# A nanobody against an Enterobacteriaceae two-component response regulator

Target, a two-component response regulator from Enterobacteriaceae: MTAPLTLLIVEDETPLAEMHAEYIRHIPGFSHILLAGNLAQARMMIERFKPGLILLDNYLPDGRGINLLHELVQAHYPGDVVFTTAGQRYGNGV

Starting nanobody (both chains are numbered sequentially): QVQLQESGGGLVQAGGSLKLSCTASGLISSIDMMGWFRQIARKKREFVASIYALDGVTNYLDSVKGRFIISRDDAKNTLYLQMNSLKPEDTAVYYCAAAPYARLDLTASTVHYWGQGTQVTVSS

The predicted pose of the binder on its target:
């Protein structure tokens, strides 16, 4: 694999976000990990970095993660979304 | 772990220039963000400049914008801070900083690795 996978973690609790990032960093194939603490930051980072995988908490200071998922689905975003609560997974092929 | 080693600090006259270097070693492939902070005596460390590993985009403290230039040499694993038009208020200990995770902003609380610091003194 010549192209690195970029991961975005959307989580408002910094220690928890970094715990998820640390755990995933040891999985082969992830080379860049982005952290966003709210939906506004997440949208800007998605636009800029086009992450292939997004780990998304549903309850964030500025709204619900499900609303971001709906935006990405309507825009036909090619990356995958996985909720960090309830174990739900959403993606381009939904 | 990542180790950071600064060099290039010193004494310079107001209006002068200085170039800081920061050489990174260790697990440097795990670093997504690097930057420079400075500490003026008895104050909190202040953000100066940052650069993203992924796309090379830079950010600057407003008071240094246009005078300071952050850059990288990936072949040497070295981060630079070119400081031009130096003022006495730029006098500080300058710290190289690195984080394994990229955020919209680099802050002292999200930095994981610090260098030892290098003194920059600007005389009037």
């Amino acid at each position: 694999m010549t192209a690195p996978l970029t991961l975005l973690i959307v989580e408002d609790e910094t220690p928890l976000a970094e715990m998820h990032a640390e755990y995933i960093r040891h999985i082969p194939g992830f080379s860049h990990i982005l952290l966003a603490g709210n939906l506004a930051q997440a949208r800007m980072m998605i636009e800029r970095f086009k992450p292939g995988l997004i780990l998304l908490d549903n309850y964030l200071p500025d709204g619900r993660g499900i609303n971001l998922l709906h935006e990405l689905v309507q825009a036909h975003y090619p990356g995958d979304v996985v909720f960090t609560t309830a174990g739900q997974r959403y993606g381009n092929g939904v | 772990q990542v180790q950071l080693q600064e060099s290039g600090g010193g004494l310079v006259q107001a209006g002068g220039s200085l170039k800081l270097s920061c050489t990174a070693s260790g697990l440097i492939s795990s670093i997504d963000m690097m930057g420079w902070f400075r500490q003026i005596a008895r104050k909190k460390r202040e953000f100066v400049a940052s650069i993203y590993a992924l796309d090379g985009v830079t950010n600057y403290l407003d008071s240094v914008k246009g005078r300071f230039i952050i850059s990288r040499d990936d072949a040497k694993n070295t981060l630079y801070l070119q400081m031009n038009s130096l003022k006495p208020e730029d006098t500080a200990v300058y710290y190289c900083a690195a984080a394994p995770y990229a955020r919209l902003d680099l802050t002292a609380s999200t930095v994981h690795y610090w260098g030892q610091g290098t003194q920059v003194t600007v005389s009037s």

All structures and binding effects here are predicted by computation, and none has been measured in a laboratory.

## Around the target's strand, H32 to L35

The first step changes the nanobody by D32N, D55Y and A102W, and ranks far worse than the start, which remains the incumbent, or best design so far. Originally, D32 hydrogen-bonds to target H32 and the I33 backbone, D55 forms a salt bridge with target R48, and A102 pairs its backbone with target I33 and L35. The variant has no reliable pose, but tryptophan may crowd that pairing.

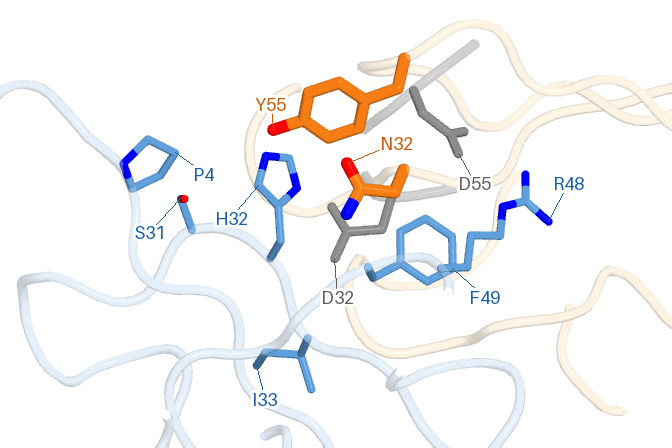
D55Y and D32N, laid onto the earlier design's pose near target H32, I33, R48 and F49, with old side chains gray, new ones orange and target residues blue. Dashes in these pictures mark polar contacts in a single prediction; the text follows the consensus of the predictions, so the two can differ.

D32K, D55E and P100I together also rank far worse, and no dependable pose emerges. P100 only grazed target R25, and glutamate keeps D55's charge. The charge reversal at 32, near target H32 and R25, is therefore a plausible culprit.

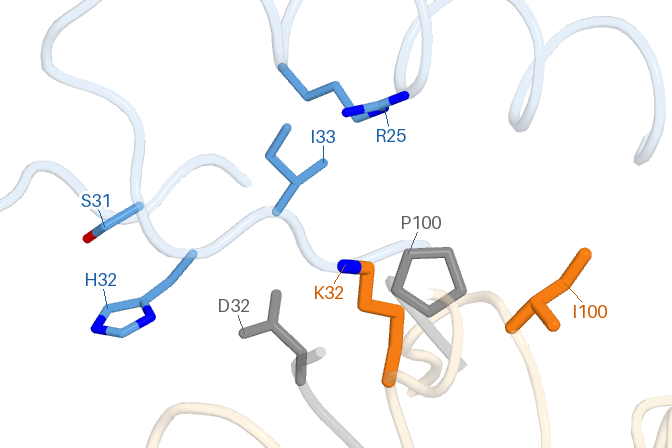
D32K and P100I near target R25, H32 and I33.

Combining S30M, D55N and A102P is predicted to impair binding severely. The pose is uncertain, but asparagine cannot form D55's salt bridge, and proline lacks the backbone NH that alanine can offer the target strand. S30 had little contact to lose.

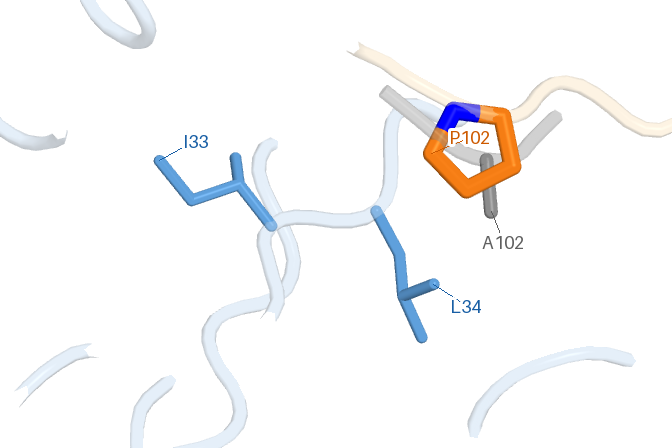
A102P beside target I33 and L34.

With A102P, L104P and H112N, the design ranks far worse. In the incumbent's CDR3, L104 rests on target M44 and H112 hydrogen-bonds to target E18. No convincing complex forms in the model, perhaps because the added prolines distort the loop.

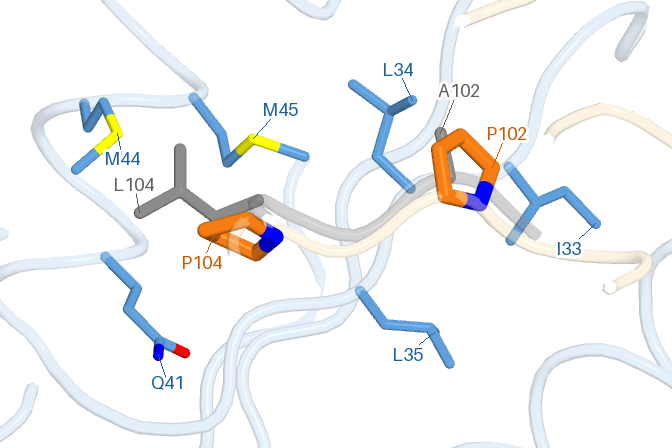
A102P and L104P near target I33, L35 and M44.

## CDR2 and its neighboring loops

Y52Q, L54T and D55I rank far worse as a set. They remove CDR2's aromatic ring against target R48 and F49, its leucine against target H32 and F49, and its salt bridge. Poorer coverage of F49 is a reasonable guess, though the pose is unresolved.

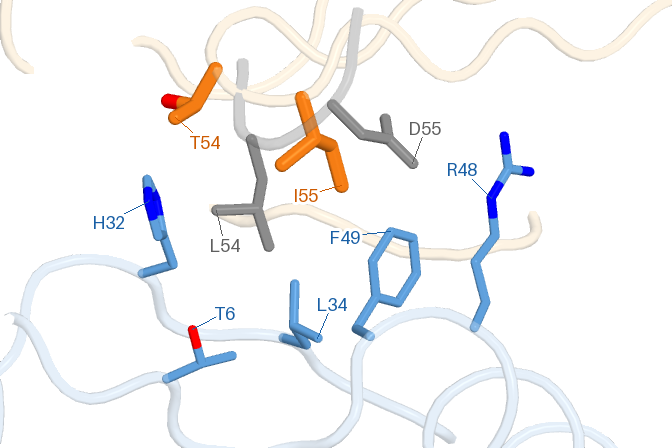
D55I and L54T near target H32, R48 and F49.

The next step, Y52F, D55Y and A102I, is predicted to impair binding. Phenylalanine preserves the ring at 52, but the charge at 55 goes and a branched side chain arrives at the strand. Without a trustworthy pose, these effects cannot be separated.

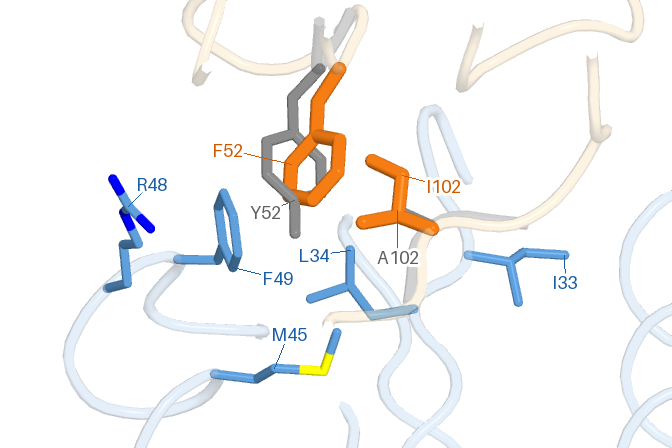
A102I and Y52F near target I33, L34, R48 and F49.

Pairing S30Y with R103L ranks worse, so the start is still the incumbent. R103 forms a salt bridge with target E18 and lies against target L35. Leucine could supply only the nonpolar part, which may explain the loss, although this pose too is uncertain.

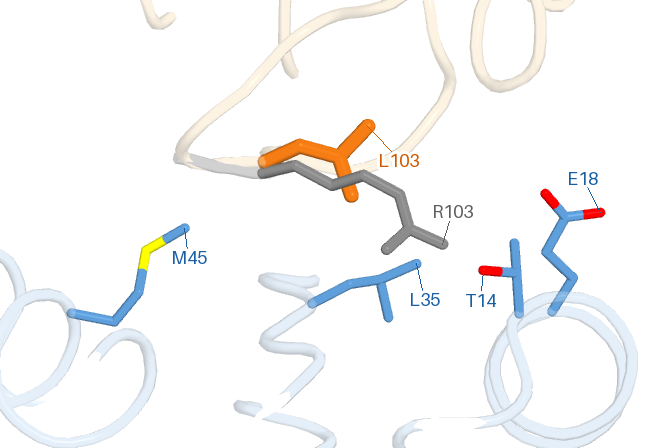
R103L near target E18 and L35.

## The target helix carrying E18, E22 and R25

M33E, P100K and Y101F are predicted to improve binding, and all three enter the new incumbent. Where proline barely reached the target, K100 forms a salt bridge with target E22 and a backbone hydrogen bond to R25. F101 gives up tyrosine's hydrogen bond to E22, but packs against target E22 and R25 as well as E18, A21, I33 and L35. The nanobody's residue 33 makes no steady contact before or after.

Elsewhere, D32 gains a salt bridge with target R25 and L104 extends to target Q41 and M45, while Y52 and D55 lose their contacts with R48. Better charge matching along the helix probably helps, but no single change can be credited.

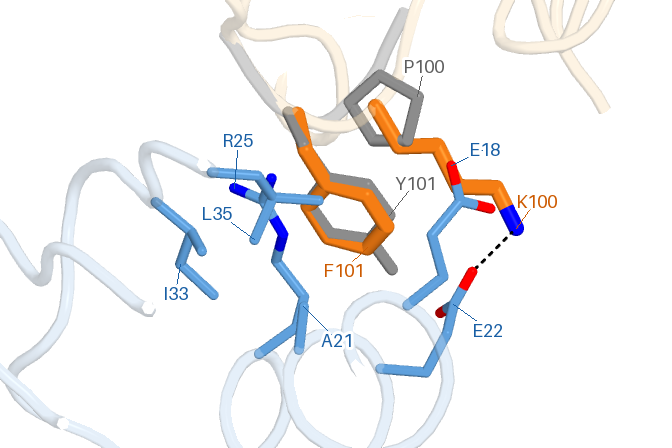
Y101F and P100K against target E18, A21, E22, R25, I33 and L35.

Adding S30A, D32F and L54N ranks worse than this incumbent. A30, like serine, only brushes target R25. F32 touches target H32 and L34 but forfeits aspartate's salt bridge and hydrogen bonds, while N54 leaves H32 and hardly meets F49. The return of D55's salt bridge to target R48 evidently does not compensate.

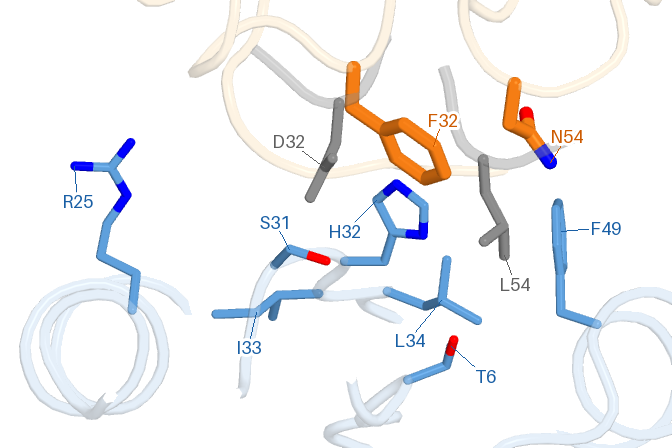
D32F and L54N near target R25, H32, L34 and F49.

On its own, H112N is predicted to impair binding. Histidine hydrogen-bonds to target E18, whereas asparagine makes no lasting contact. It can donate hydrogen bonds too, but is probably too short to do so here.

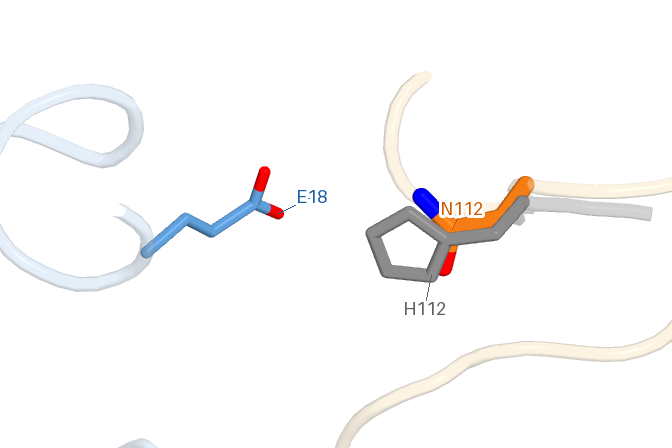
H112N near target E18.

R103L with L104P ranks far worse and yields no credible pose. The changes remove the arginine paired with target E18 and the leucine covering target Q41, M44 and M45, so CDR3 likely loses its hold on both helices.

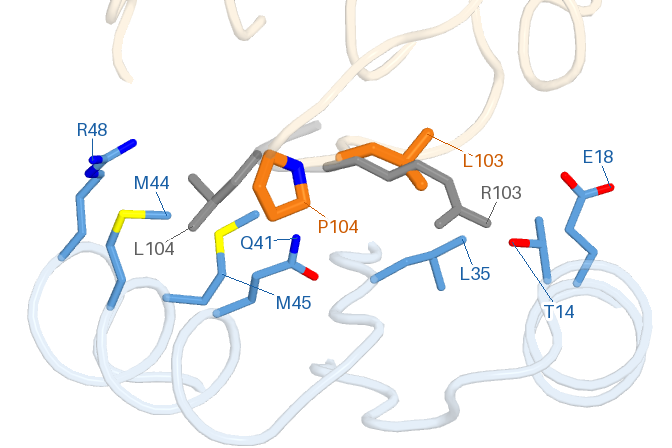
L104P and R103L near target E18, L35, Q41, M44 and M45.

## The rim at target R25, R48 and F49

S30Y and D55Q together rank better and join the incumbent. Y30 packs against target R25 and makes a backbone hydrogen bond with it, where serine scarcely touched. Q55 lies on target F49 as aspartate did, and a neutral amide may suit that ring better. L54 also gains target L34, and V57 gains F49. The earlier loss with S30Y may thus have come from its partner, R103L.

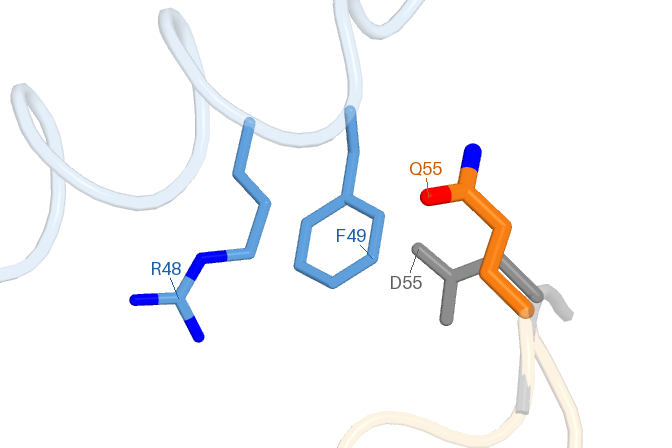
D55Q beside target R48 and F49.

V57Y alone is predicted to improve binding and is carried forward. Tyrosine meets the same target residues as valine, R48 and F49, but its broad ring probably covers them more fully. Y52 now reaches target L34 too.

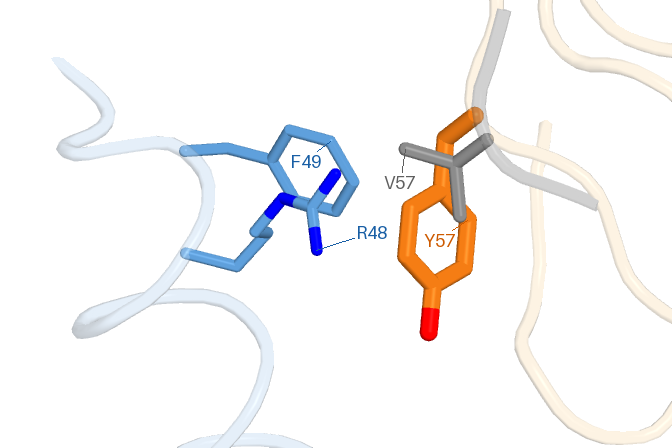
V57Y against target R48 and F49.

## CDR3 and CDR1 along the strand

F101Y, A102L and D105L rank far worse than the incumbent. Y101 regains its hydrogen bond to target E22, and L102 keeps the backbone pairing while touching target L34 and F49. However, L105 loses aspartate's hydrogen bond to target Q41, Y52 and L54 come off L34, and D32 loses its salt bridge to R25. Bulk at 102 may gain contacts at its neighbors' expense.

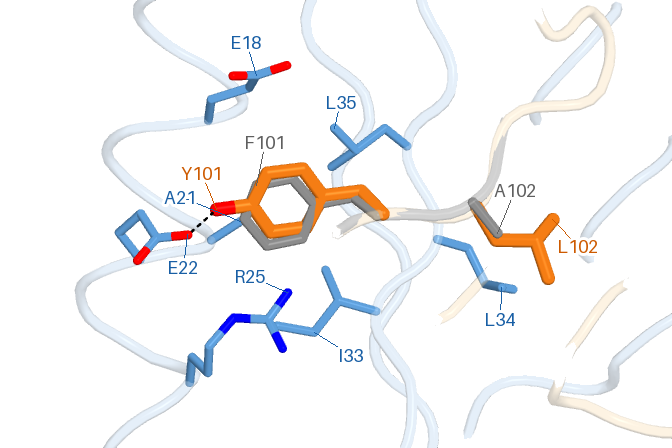
F101Y and A102L near target E22, I33, L34 and L35.

A large drop in predicted binding follows S29D with R103W. Residue 29 has no steady contact in either form. Tryptophan spreads over target T14, A17, E18, L35 and A36, but trades the salt bridge to E18 for a hydrogen bond. D32 also detaches from target H32 and I33, suggesting that the larger ring shifts the nanobody.

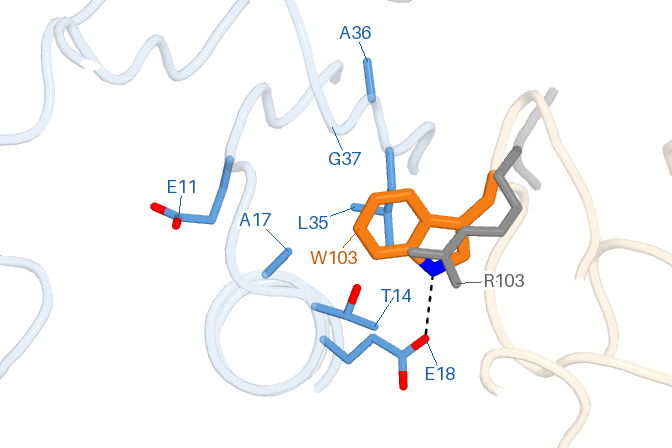
R103W near target T14, A17, E18, L35 and A36.

Y30W plus A102V ranks far worse. W30 reproduces tyrosine's contacts with target R25, and V102 keeps the backbone pairing and touches target L34. As with leucine at 102, Y52 and L54 lose L34 and D32's salt bridge disappears. The repeated pattern points to crowding at 102, without proving it.

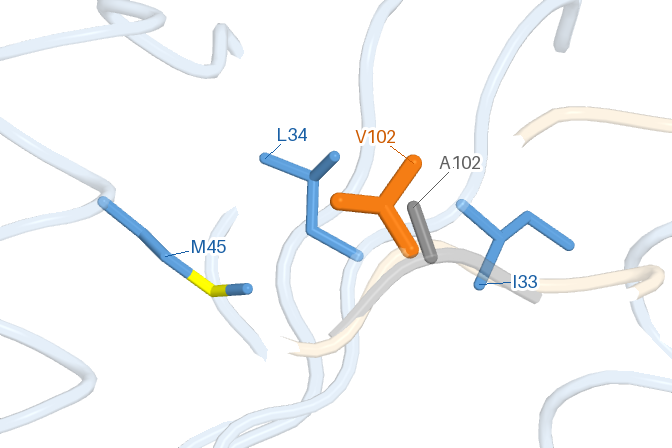
A102V beside target I33 and L34.

Y57F and L104P are predicted to impair binding. F57 still meets target R48 and F49, and P104 still meets target Q41, M44 and M45. Only Y52's contact with target L34 is lost, so the contacts do little to explain this result.

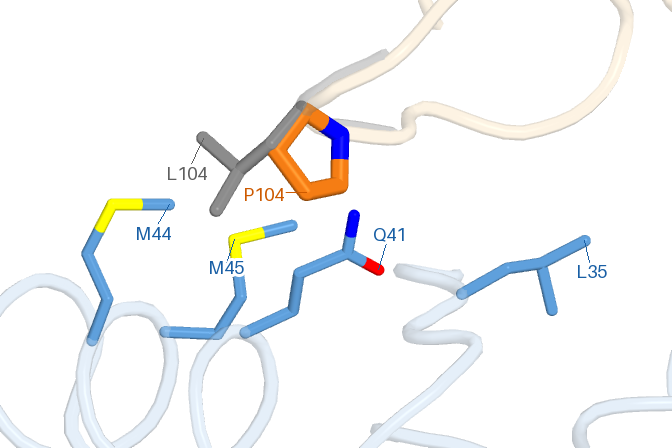
L104P against target Q41, M44 and M45.

With D32N, L54D and A102P, the ranking is far worse, and the incumbent stands. N32 keeps none of aspartate's contacts. D54 hydrogen-bonds to target H32 but abandons the nonpolar L34 and F49. P102 touches target L34 and retains the backbone bond to L35, yet loses the one to I33, as expected without an NH. K100's backbone bond to target R25 also goes, as does L104's contact with Q41, though L104 picks up F49.

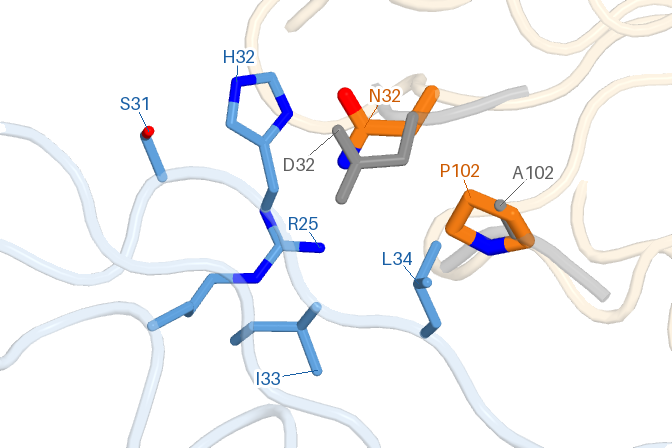
A102P and D32N near target R25, H32, I33 and L34.

## The whole interface

The best design carries S30Y, M33E, D55Q, V57Y, P100K and Y101F. It ranks far better than the start, and its interface is predicted with confidence.

Final nanobody: QVQLQESGGGLVQAGGSLKLSCTASGLISYIDEMGWFRQIARKKREFVASIYALQGYTNYLDSVKGRFIISRDDAKNTLYLQMNSLKPEDTAVYYCAAAKFARLDLTASTVHYWGQGTQVTVSS

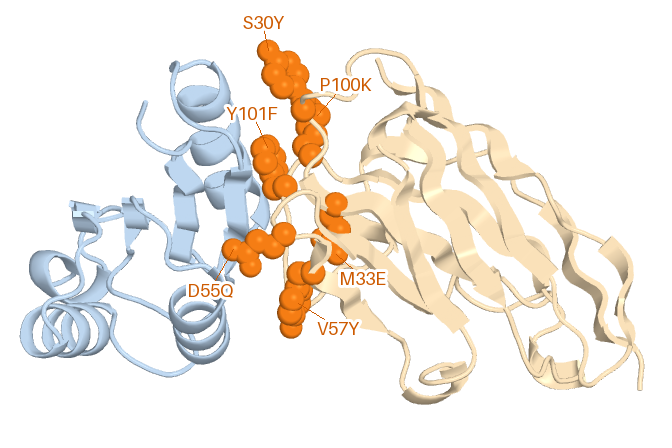
The final complex, with the target pale blue, the nanobody pale orange and side chains that differ from the start as orange spheres.

The predictions favor a small residue at nanobody position 102, its backbone paired with target I33 and L35, and an aromatic ring at 101 between that strand and the adjacent helix. They favor complementary polar groups nearby: K100 for target E22, R103 and H112 for E18, D105 for Q41, and D32 for R25, H32 and the I33 backbone. Y30 adds packing on target R25.

Across target L34, R48 and F49, the preferred surface is aromatic and nonpolar, made of Y52, L54 and Y57, with neutral Q55 alongside. A salt bridge to R48 appears dispensable. L104 covers target Q41, M44 and M45.

The predictions disfavor bulk or proline at 102, proline at 104, small polar residues at 54, and replacing D32, R103 or H112. Only V57Y and H112N were tested alone, so the other preferences are inferred from combined changes.